The starting design is a 113-residue nanobody set against cob(I)yrinic acid a,c-diamide adenosyltransferase from Eubacteriales. Every structure and binding outcome here comes from computation, not from measurement.

Target sequence: MNKGMIHIYCGNGKGKTTAAVGLCARFAGSGKNALFAYFLKGQNSSEIPSLQKLGVTIIKPVQPKKFIPYMNEWELAECKQAQRLCIREITDLLKTGEYGMLVLDEILDAVSLNIIEETDVLSIIKNYPDTEVVLTGRNPSPALADIADYISRIEPVRHPYEKGISARLGIEY

Starting nanobody: QVQLVESGGGLVQPGRSLRLSCAASGYTISDRDMAWYRQAPGKQRELVASITTVGKAFYADSVKGRFTISRDNGKNTVYLQMNSLKPEDTAVYYCNVLGLIYWGQGTQVTVSS

Structure prediction before any mutation:
Amino acid sequence: MNKGMIHIYCGNGKGKTTAAVGLCARFAGSGKNALFAYFLKGQNSSEIPSLQKLGVTIIKPVQPKKFIPYMNEWELAECKQAQRLCIREITDLLKTGEYGMLVLDEILDAVSLNIIEETDVLSIIKNYPDTEVVLTGRNPSPALADIADYISRIEPVRHPYEKGISARLGIEY
Amino acid sequence: QVQLVESGGGLVQPGRSLRLSCAASGYTISDRDMAWYRQAPGKQRELVASITTVGKAFYADSVKGRFTISRDNGKNTVYLQMNSLKPEDTAVYYCNVLGLIYWGQGTQVTVSS
Repeated sequence: MNKGMIHIYCGNGKGKTTAAVGLCARFAGSGKNALFAYFLKGQNSSEIPSLQKLGVTIIKPVQPKKFIPYMNEWELAECKQAQRLCIREITDLLKTGEYGMLVLDEILDAVSLNIIEETDVLSIIKNYPDTEVVLTGRNPSPALADIADYISRIEPVRHPYEKGISARLGIEY
Repeated sequence: QVQLVESGGGLVQPGRSLRLSCAASGYTISDRDMAWYRQAPGKQRELVASITTVGKAFYADSVKGRFTISRDNGKNTVYLQMNSLKPEDTAVYYCNVLGLIYWGQGTQVTVSS
């Protein structure tokens, strides 16, 4: 009886990805295999080399560094194709039976923007009940919220942006 | 321009071995997780094996114990050692970086008595 739990880190504050990375690192440190998939991000994230040193499998599609509202129809189709390929790759890797944890970073936003089908995420959870699953993003759909075992909402109380300080390497990215 | 070139395929009898190579140019594989895929005629492409940057390997159930994925970052190359080949291993074999959506020509492996 090795049922995995469903975790959601959500909200508008800083720390959702950081929390998922920390949980993933703890899981990998226990000697188990984790799969960490990034969605929607165009730029590199400084934690990736650290996760790779821990033996975490990384899936990160290559895509333009343009926000989705600014994409033309061809760019959007290519973005959807790349993100949806990651779902297929995740499924193929989970079929090996070797992974105990799956992190889907920014998946909640990918679902709300119709880049990823909600039913694909729900199917992964249903078909791999022994896998610990971690979802991050701003707001879960009602269906995803209903199945979650943990929901942690992170909201900003204070942020240096209010004083004109921009994103910094190793901190925000 | 990124290029991933597969080689080492061929026609072999059941029970024999082949070693596939995947040479990368214009792209450094040392910081990337790599995979081998295959596609038989009329079927969807499927994952065969993957390997992390630190050398952890994972395999599809159909090839566990028979196939070994490895990497030589100094040669910018990934390998697939295929032992005890079966007719159902007949396919075009492709290597790729996990998360990239383009594919090369692959290398044909035909296992036939």

Residues are numbered sequentially along each chain, without an antibody numbering scheme. The nanobody lies across a target strand (Thr57 to Ile59) and a helix (including Leu85 to Thr96). In its CDR1, Asp33 hydrogen-bonds to the backbone of target Ile58. In CDR2, Phe58 rests against target Asn33, Glu98 and Tyr99. Framework Tyr37 and the backbone of CDR3 Gly99 both hydrogen-bond to target Glu89, while framework Leu47 covers target Asp92 and Leu93.

Each step mutates the parent sequence, meaning the best design up to that point, and is compared with it. Mutations always refer to the binder.

## Step 1: positions 53, 58 and 99

Do p.Thr53Leu, p.Phe58Lys and p.Gly99Phe impair binding to the target?

Prediction: Yes, binding is impaired, and the parent sequence stays. No reliable pose emerges, so only the old contacts can guide us. Thr53 in CDR2 leans on target Gln52, Phe58 supplies an aromatic surface that lysine lacks, and Gly99 sits close to target Glu89, where a ring may not fit.

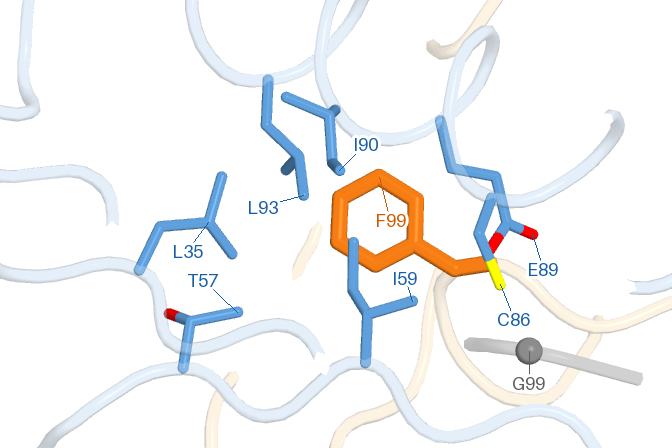
p.Gly99Phe, overlaid on the parent pose near target Ile59, Glu89 and Leu93, with the old side chain gray, the new one orange and target residues blue. These views use one predicted model apiece and draw its polar contacts as dashes; a bond that most other predictions lack is treated as absent in the text.

## Step 2: positions 50, 54 and 59

Do p.Ser50Gly, p.Val54Ser and p.Tyr59Asn sacrifice binding strength?

Prediction: Yes, strength is sacrificed, and the variant cannot be placed with confidence. In the parent, Val54 rests on target Lys53, while Ser50 and Tyr59 graze target Leu93 and Thr96. All three CDR2 side chains shrink, which may remove support from the loop.

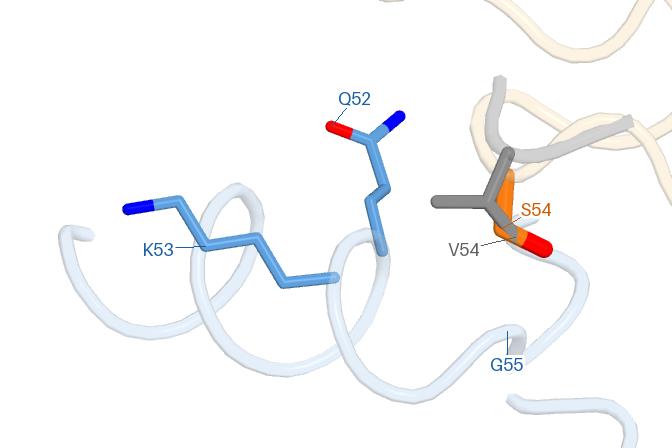
p.Val54Ser, overlaid on the parent pose beside target Gln52, Lys53 and Gly55.

## Step 3: positions 53, 58 and 100

What is the expected binding outcome of p.Thr53Ser, p.Phe58His and p.Leu100Trp?

Prediction: Probably diminished binding, with an uncertain pose. Serine drops a methyl group beside target Gln52, histidine makes the ring at 58 more polar, and tryptophan adds bulk in CDR3, where Leu100 only brushes target Val62 and Leu85. Any of these could be responsible.

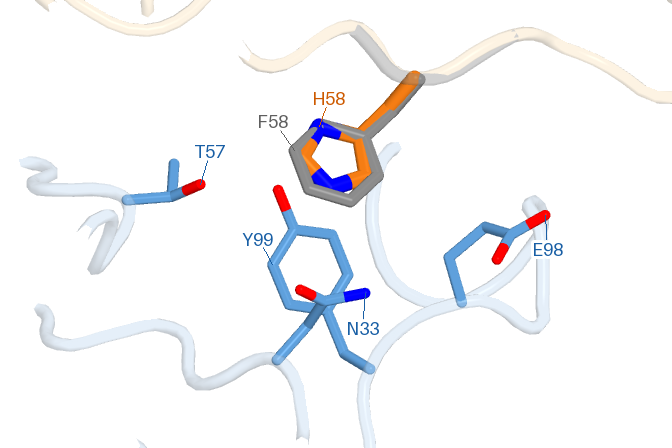
p.Phe58His, overlaid on the parent pose near target Asn33, Glu98 and Tyr99.

## Step 4: positions 31, 58 and 99

What follows for target engagement from p.Asp31His, p.Phe58Trp and p.Gly99Arg?

Prediction: Probably weaker engagement, and no dependable pose. Asp31 in CDR1 bonds to target Gln52 through its backbone, which histidine could also do. Arginine looks like a partner for target Glu89, but it may be too long for the space around Gly99.

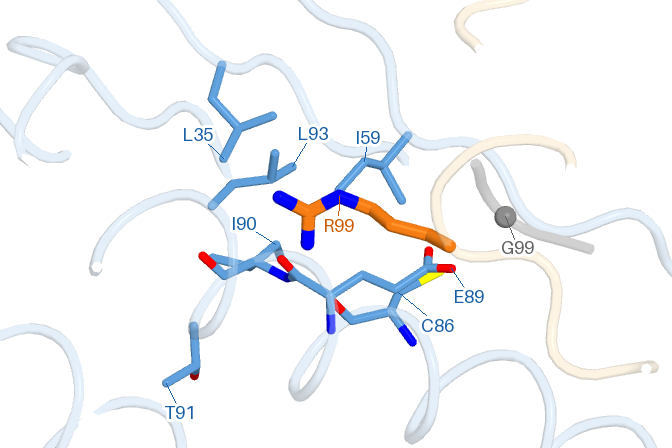
p.Gly99Arg, overlaid on the parent pose among target Ile59, Cys86, Glu89 and Leu93.

## Step 5: positions 32 and 100

Do p.Arg32Glu and p.Leu100Trp impair binding?

Prediction: Yes, binding is impaired, and the pose is unresolved. One mutation reverses a CDR1 charge near target Gln52, and the other enlarges a side chain near target Val62 and Leu85. Both original residues make only glancing contact, so the contacts do not explain the loss.

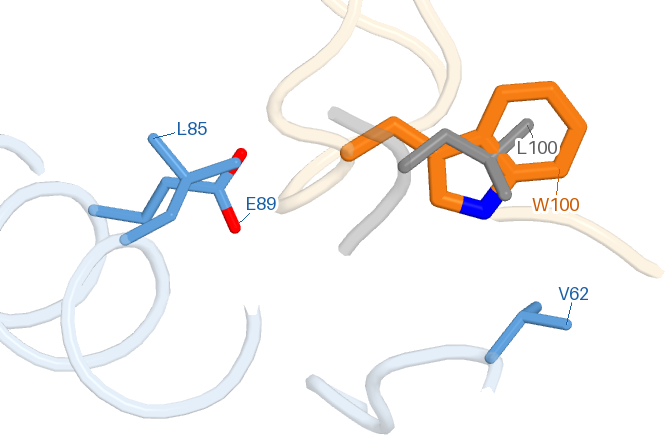
p.Leu100Trp, overlaid on the parent pose near target Val62, Leu85 and Glu89.

## Step 6: positions 50 and 59

Is binding strength sacrificed by p.Ser50Tyr and p.Tyr59Leu?

Prediction: Yes, strength falls, without a trustworthy pose. Tyrosine may crowd target Leu93, which Ser50 only skims, and leucine removes a ring near target Thr96. The starting design remains the parent sequence.

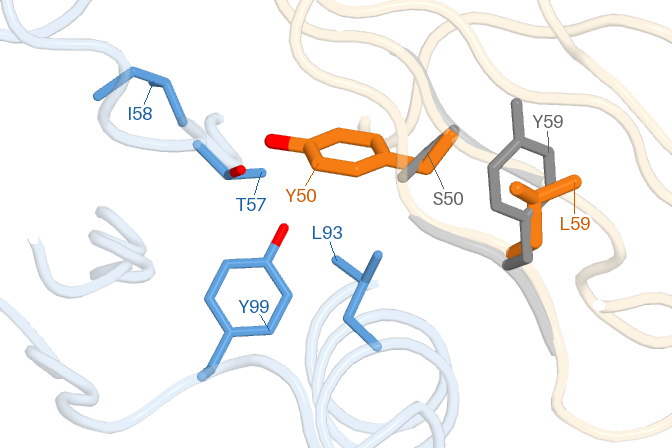
p.Ser50Tyr and p.Tyr59Leu, overlaid on the parent pose near target Thr57, Leu93 and Tyr99.

## Step 7: positions 52 and 99

What binding outcome is expected from p.Thr52Asn and p.Gly99Ser?

Prediction: Probably much improved binding, and both mutations enter the parent sequence. In CDR2, Thr52 only grazes target Gly55 and Thr57, whereas Asn52 hydrogen-bonds to the Gly55 backbone. Ser99 keeps glycine's backbone bond to target Glu89, and also nestles against target Lys60 and bonds to its backbone.

Nearby, binder Tyr37 switches from target Glu89 to Asp92, and binder Leu98 settles on target Ile59. Short polar side chains seem well suited to reaching the target's backbone here, though the two mutations share the credit.

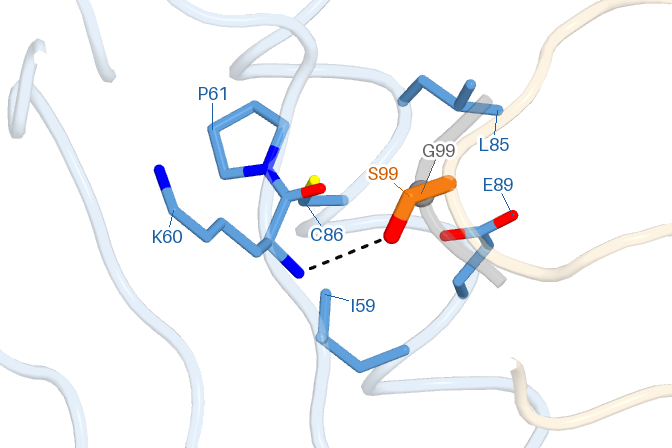
p.Gly99Ser beside target Ile59, Lys60 and Glu89.

## Step 8: positions 33 and 98

How do p.Asp33Asn and p.Leu98Ile affect target engagement?

Prediction: Probably far weaker engagement, so neither is kept. Binder Asn33 retains the bond to the target Ile58 backbone and adds one to Glu89, but no longer rests on Thr57. In CDR3, Leu98 lies against target Ile59, Glu89 and Leu93, while Ile98 holds only Glu89.

Binder Asn52 and Thr53 gain hydrogen bonds, but Ser99 loses its bond to target Lys60 and Asp31 its bond to target Gln52. New hydrogen bonds do not guarantee a better prediction.

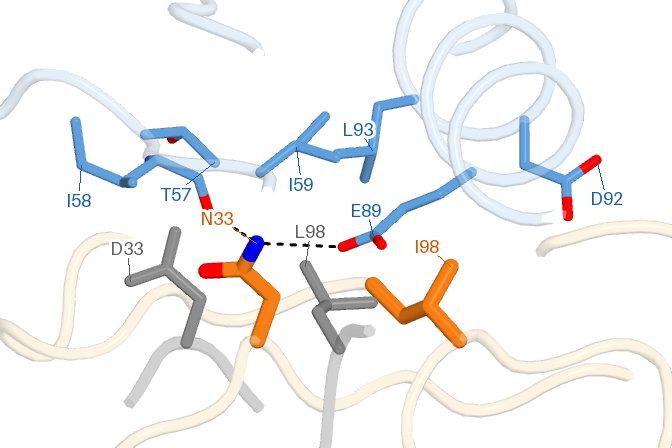
p.Asp33Asn and p.Leu98Ile near target Ile58, Ile59, Glu89 and Leu93.

## Step 9: positions 31 and 98

Do p.Asp31Leu and p.Leu98Tyr impair binding?

Prediction: Yes, severely, and no credible pose remains. Leucine puts a greasy side chain at a polar spot near target Gln52. Tyrosine may be too large for the space Leu98 fills between target Ile59, Glu89 and Leu93.

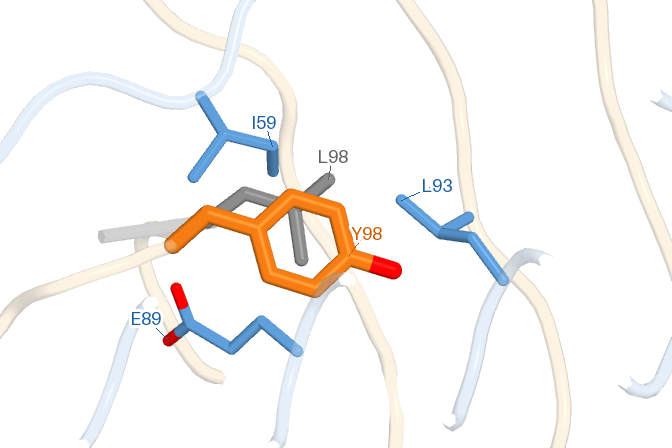
p.Leu98Tyr near target Ile59, Glu89 and Leu93.

## Step 10: positions 33, 98 and 100

Do p.Asp33Asn, p.Leu98Ile and p.Leu100Val cost binding strength?

Prediction: Yes, strength is lost, though less than in step 8, which differs only in lacking Val100. Binder Asn33 again bonds to target Ile58 and Glu89. Ile98 keeps target Glu89 and Leu93 but leaves Ile59, and binder Leu47 comes off target Asp92 and Leu93. Val100 merely brushes target Arg88, so it may soften the loss indirectly, through the way CDR3 sits.

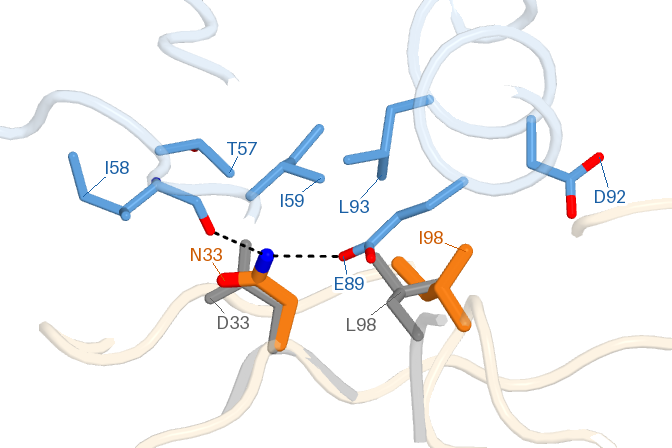
p.Leu98Ile and p.Asp33Asn near target Ile58, Glu89 and Leu93, with the parent binder overlaid on the new pose.

## Step 11: positions 53 and 98

What is the expected binding outcome of p.Thr53Ile and p.Leu98Met?

Prediction: Probably greatly diminished binding. Ile53 presses on target Gln52, which Thr53 only skims in this parent, but it has no hydroxyl to offer that polar side chain. Flexible Met98 keeps target Leu93 and gives up Ile59 and Glu89. Either change may contribute.

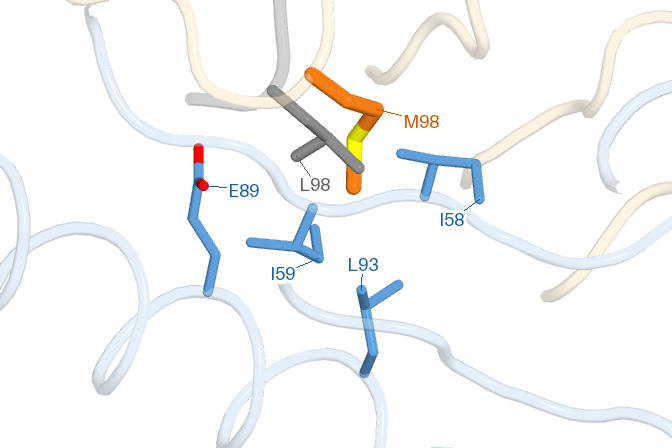
p.Leu98Met near target Ile59, Glu89 and Leu93.

## Step 12: positions 52 and 53

What do p.Asn52Arg and p.Thr53Glu mean for target engagement?

Prediction: Probably much weaker engagement, with no settled pose. Two long, charged side chains replace short, neutral ones beside target Gln52 and Gly55. Arginine seems unlikely to reproduce the close bond from Asn52 to the Gly55 backbone.

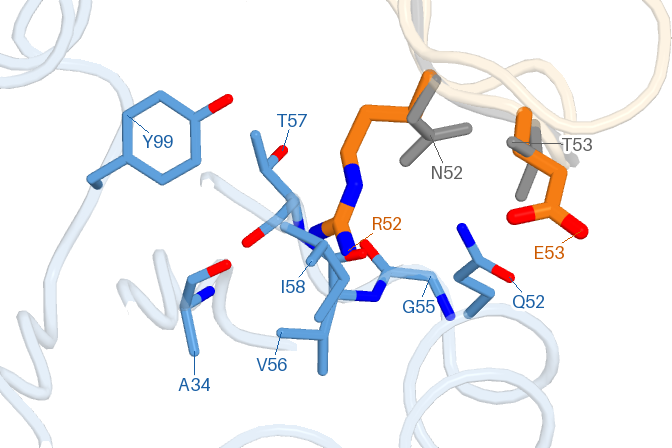
p.Asn52Arg and p.Thr53Glu, overlaid on the parent pose near target Gln52, Gly55 and Thr57.

## Step 13: positions 30, 98 and 101

Is binding impaired by p.Ser30Asp, p.Leu98Ile and p.Ile101Gly?

Prediction: No, binding improves, and all three join the parent sequence. Position 30 in CDR1 has no lasting target contact before or after. In CDR3, Ile98 touches target Ile59, Glu89 and Leu93 more lightly than leucine, and Gly101 gives up most of the contact with target Leu85.

Binder Asp33 shifts its bond from target Ile58 to Thr57. The backbone of binder Tyr59 gains a bond to target Glu98, where binder Lys64 trades a salt bridge for simple contact. These changes do not clearly explain the gain, but Ile98 is evidently acceptable in this company.

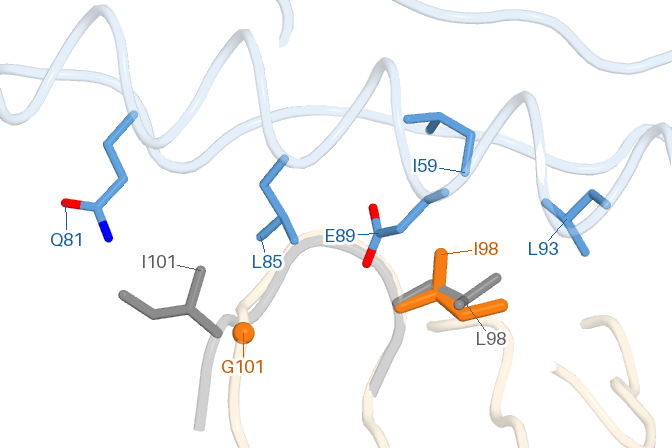
p.Leu98Ile and p.Ile101Gly near target Ile59, Leu85, Glu89 and Leu93.

## Step 14: positions 31, 58 and 59

Do p.Asp31Glu, p.Phe58Trp and p.Tyr59Phe sacrifice binding strength?

Prediction: Yes, a great deal, and the binder cannot be placed reliably. Positions 31 and 59 bond through their backbones to target Gln52 and Glu98, and in principle could still do so. Tryptophan may overfill the site Phe58 occupies, although this step does not isolate it.

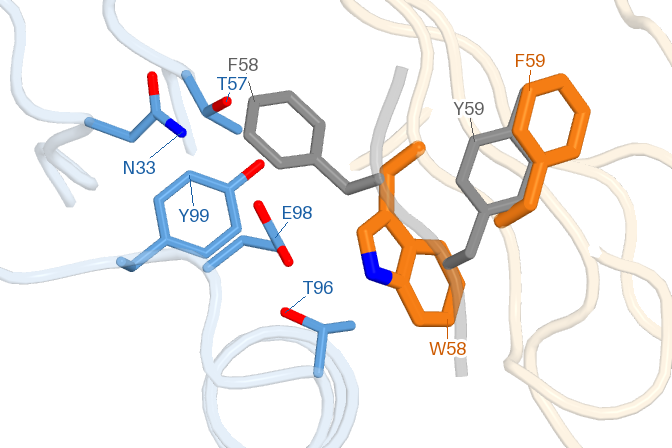
p.Phe58Trp and p.Tyr59Phe near target Asn33, Thr96, Glu98 and Tyr99.

## Step 15: positions 53, 59 and 99

What binding outcome is expected from p.Thr53His, p.Tyr59Glu and p.Ser99Asn?

Prediction: Probably sharply diminished binding, with the pose in doubt. Histidine adds bulk by target Gln52, and glutamate brings a like charge toward target Glu98. Asparagine may be too big for the gap where Ser99 links target Lys60 and Glu89.

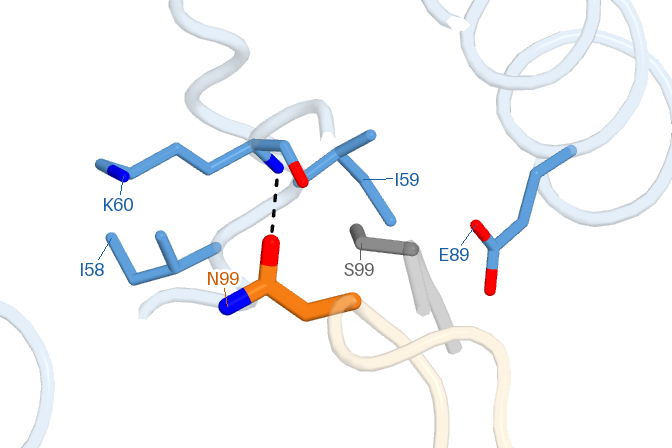
p.Ser99Asn near target Ile59, Lys60 and Glu89.

## Step 16: positions 31 and 50

What is the consequence of p.Asp31Pro and p.Ser50Glu for target engagement?

Prediction: Probably far weaker engagement, and no convincing pose. Proline constrains the backbone that bonds to target Gln52. Glutamate may bury an unpaired charge beside target Leu93 and Tyr99, which Ser50 touches lightly.

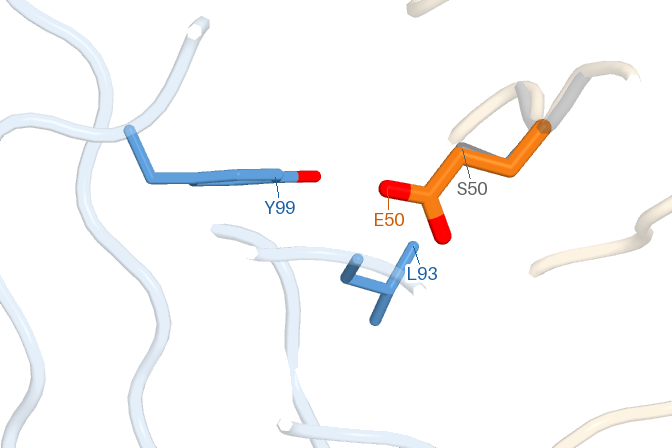
p.Ser50Glu, overlaid on the parent pose beside target Leu93 and Tyr99.

## Step 17: positions 58 and 98

Do p.Phe58Thr and p.Ile98Asn impair binding?

Prediction: Yes, heavily. Thr58 still meets target Glu98 and Tyr99 but no longer reaches target Asn33, and polar Asn98 loses touch with target Leu93. Binder Lys64 regains its salt bridge and Ser99 adds a bond to target Glu89, while Asp33 loses its bond to target Thr57. The polar gains apparently cannot make up for the lost hydrophobic surface.

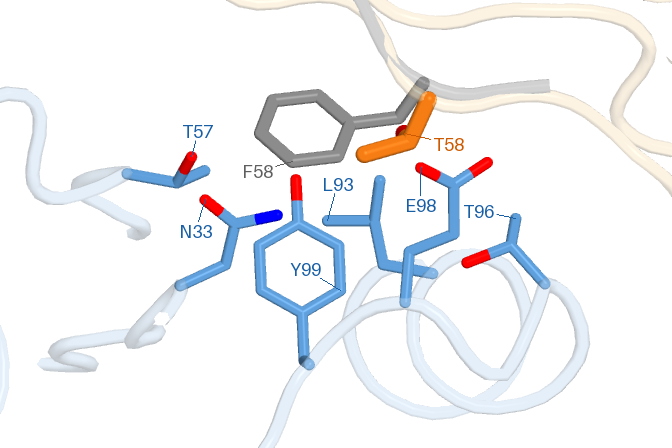
p.Phe58Thr near target Asn33, Glu98 and Tyr99.

## Step 18: positions 33 and 96

Do p.Asp33Asn and p.Asn96Tyr sacrifice binding strength?

Prediction: No, strength improves, and both are kept. In CDR3, Asn96 only grazes target Glu89, whereas the longer Tyr96 lies against it and hydrogen-bonds to it. Binder Asn33 exchanges the bond to target Thr57 for one to the Ile58 backbone. Binder Asn52 takes up Thr57, and Ile98 closes on Glu89, although the Asp31 bond to target Gln52 is among the contacts lost.

Asn33 also appears in the weaker variants of steps 8 and 10, so Tyr96 is a plausible source of the gain, but it is never tested alone.

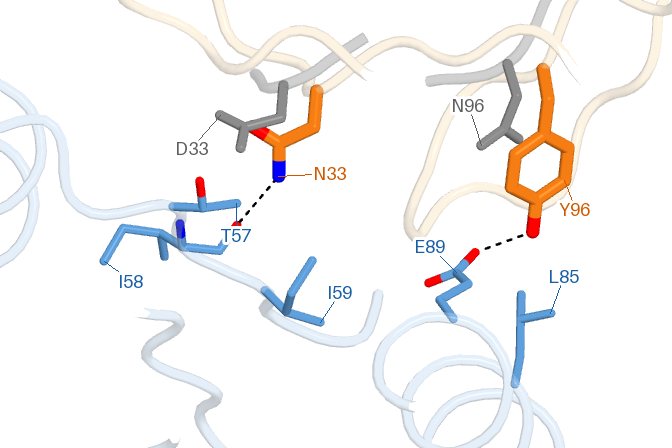
p.Asp33Asn and p.Asn96Tyr near target Thr57, Ile58 and Glu89.

## What the predictions favor

The best design is that of step 18, with a confidently modelled interface and far better predicted binding than the start. It carries p.Ser30Asp, p.Asp33Asn, p.Thr52Asn, p.Asn96Tyr, p.Leu98Ile, p.Gly99Ser and p.Ile101Gly.

Final nanobody: QVQLVESGGGLVQPGRSLRLSCAASGYTIDDRNMAWYRQAPGKQRELVASINTVGKAFYADSVKGRFTISRDNGKNTVYLQMNSLKPEDTAVYYCYVISLGYWGQGTQVTVSS

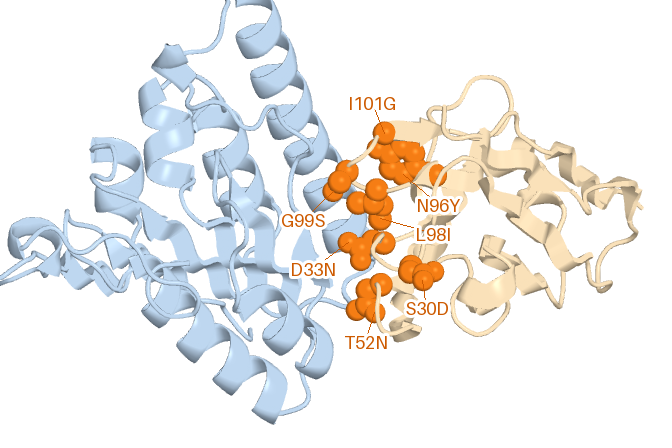
The whole final complex, with the target pale blue, the binder pale orange and the side chains that differ from the start as orange spheres.

Along the target's Gly55 to Lys60 stretch, the predictions favor short polar side chains that bond to the backbone: binder Asn52 to Gly55, Asn33 to Ile58 and Ser99 to Lys60. On the helix, they favor tyrosines as partners for the acids, with binder Tyr96 on target Glu89 and Tyr37 on target Asp92. They also favor hydrophobic support from binder Leu47 over target Leu93, leucine or isoleucine at binder position 98, and binder Phe58 against target Asn33, Glu98 and Tyr99.

They disfavor designs with anything larger than serine at binder position 99, with tyrosine, methionine or asparagine at 98, or with long charged residues at 52 and 53. Every variant that replaces binder Asp31, Ser50, Thr53, Phe58 or Tyr59 also fares worse. Because these mutations all come in combinations, they mark changes to approach cautiously, not individually established causes.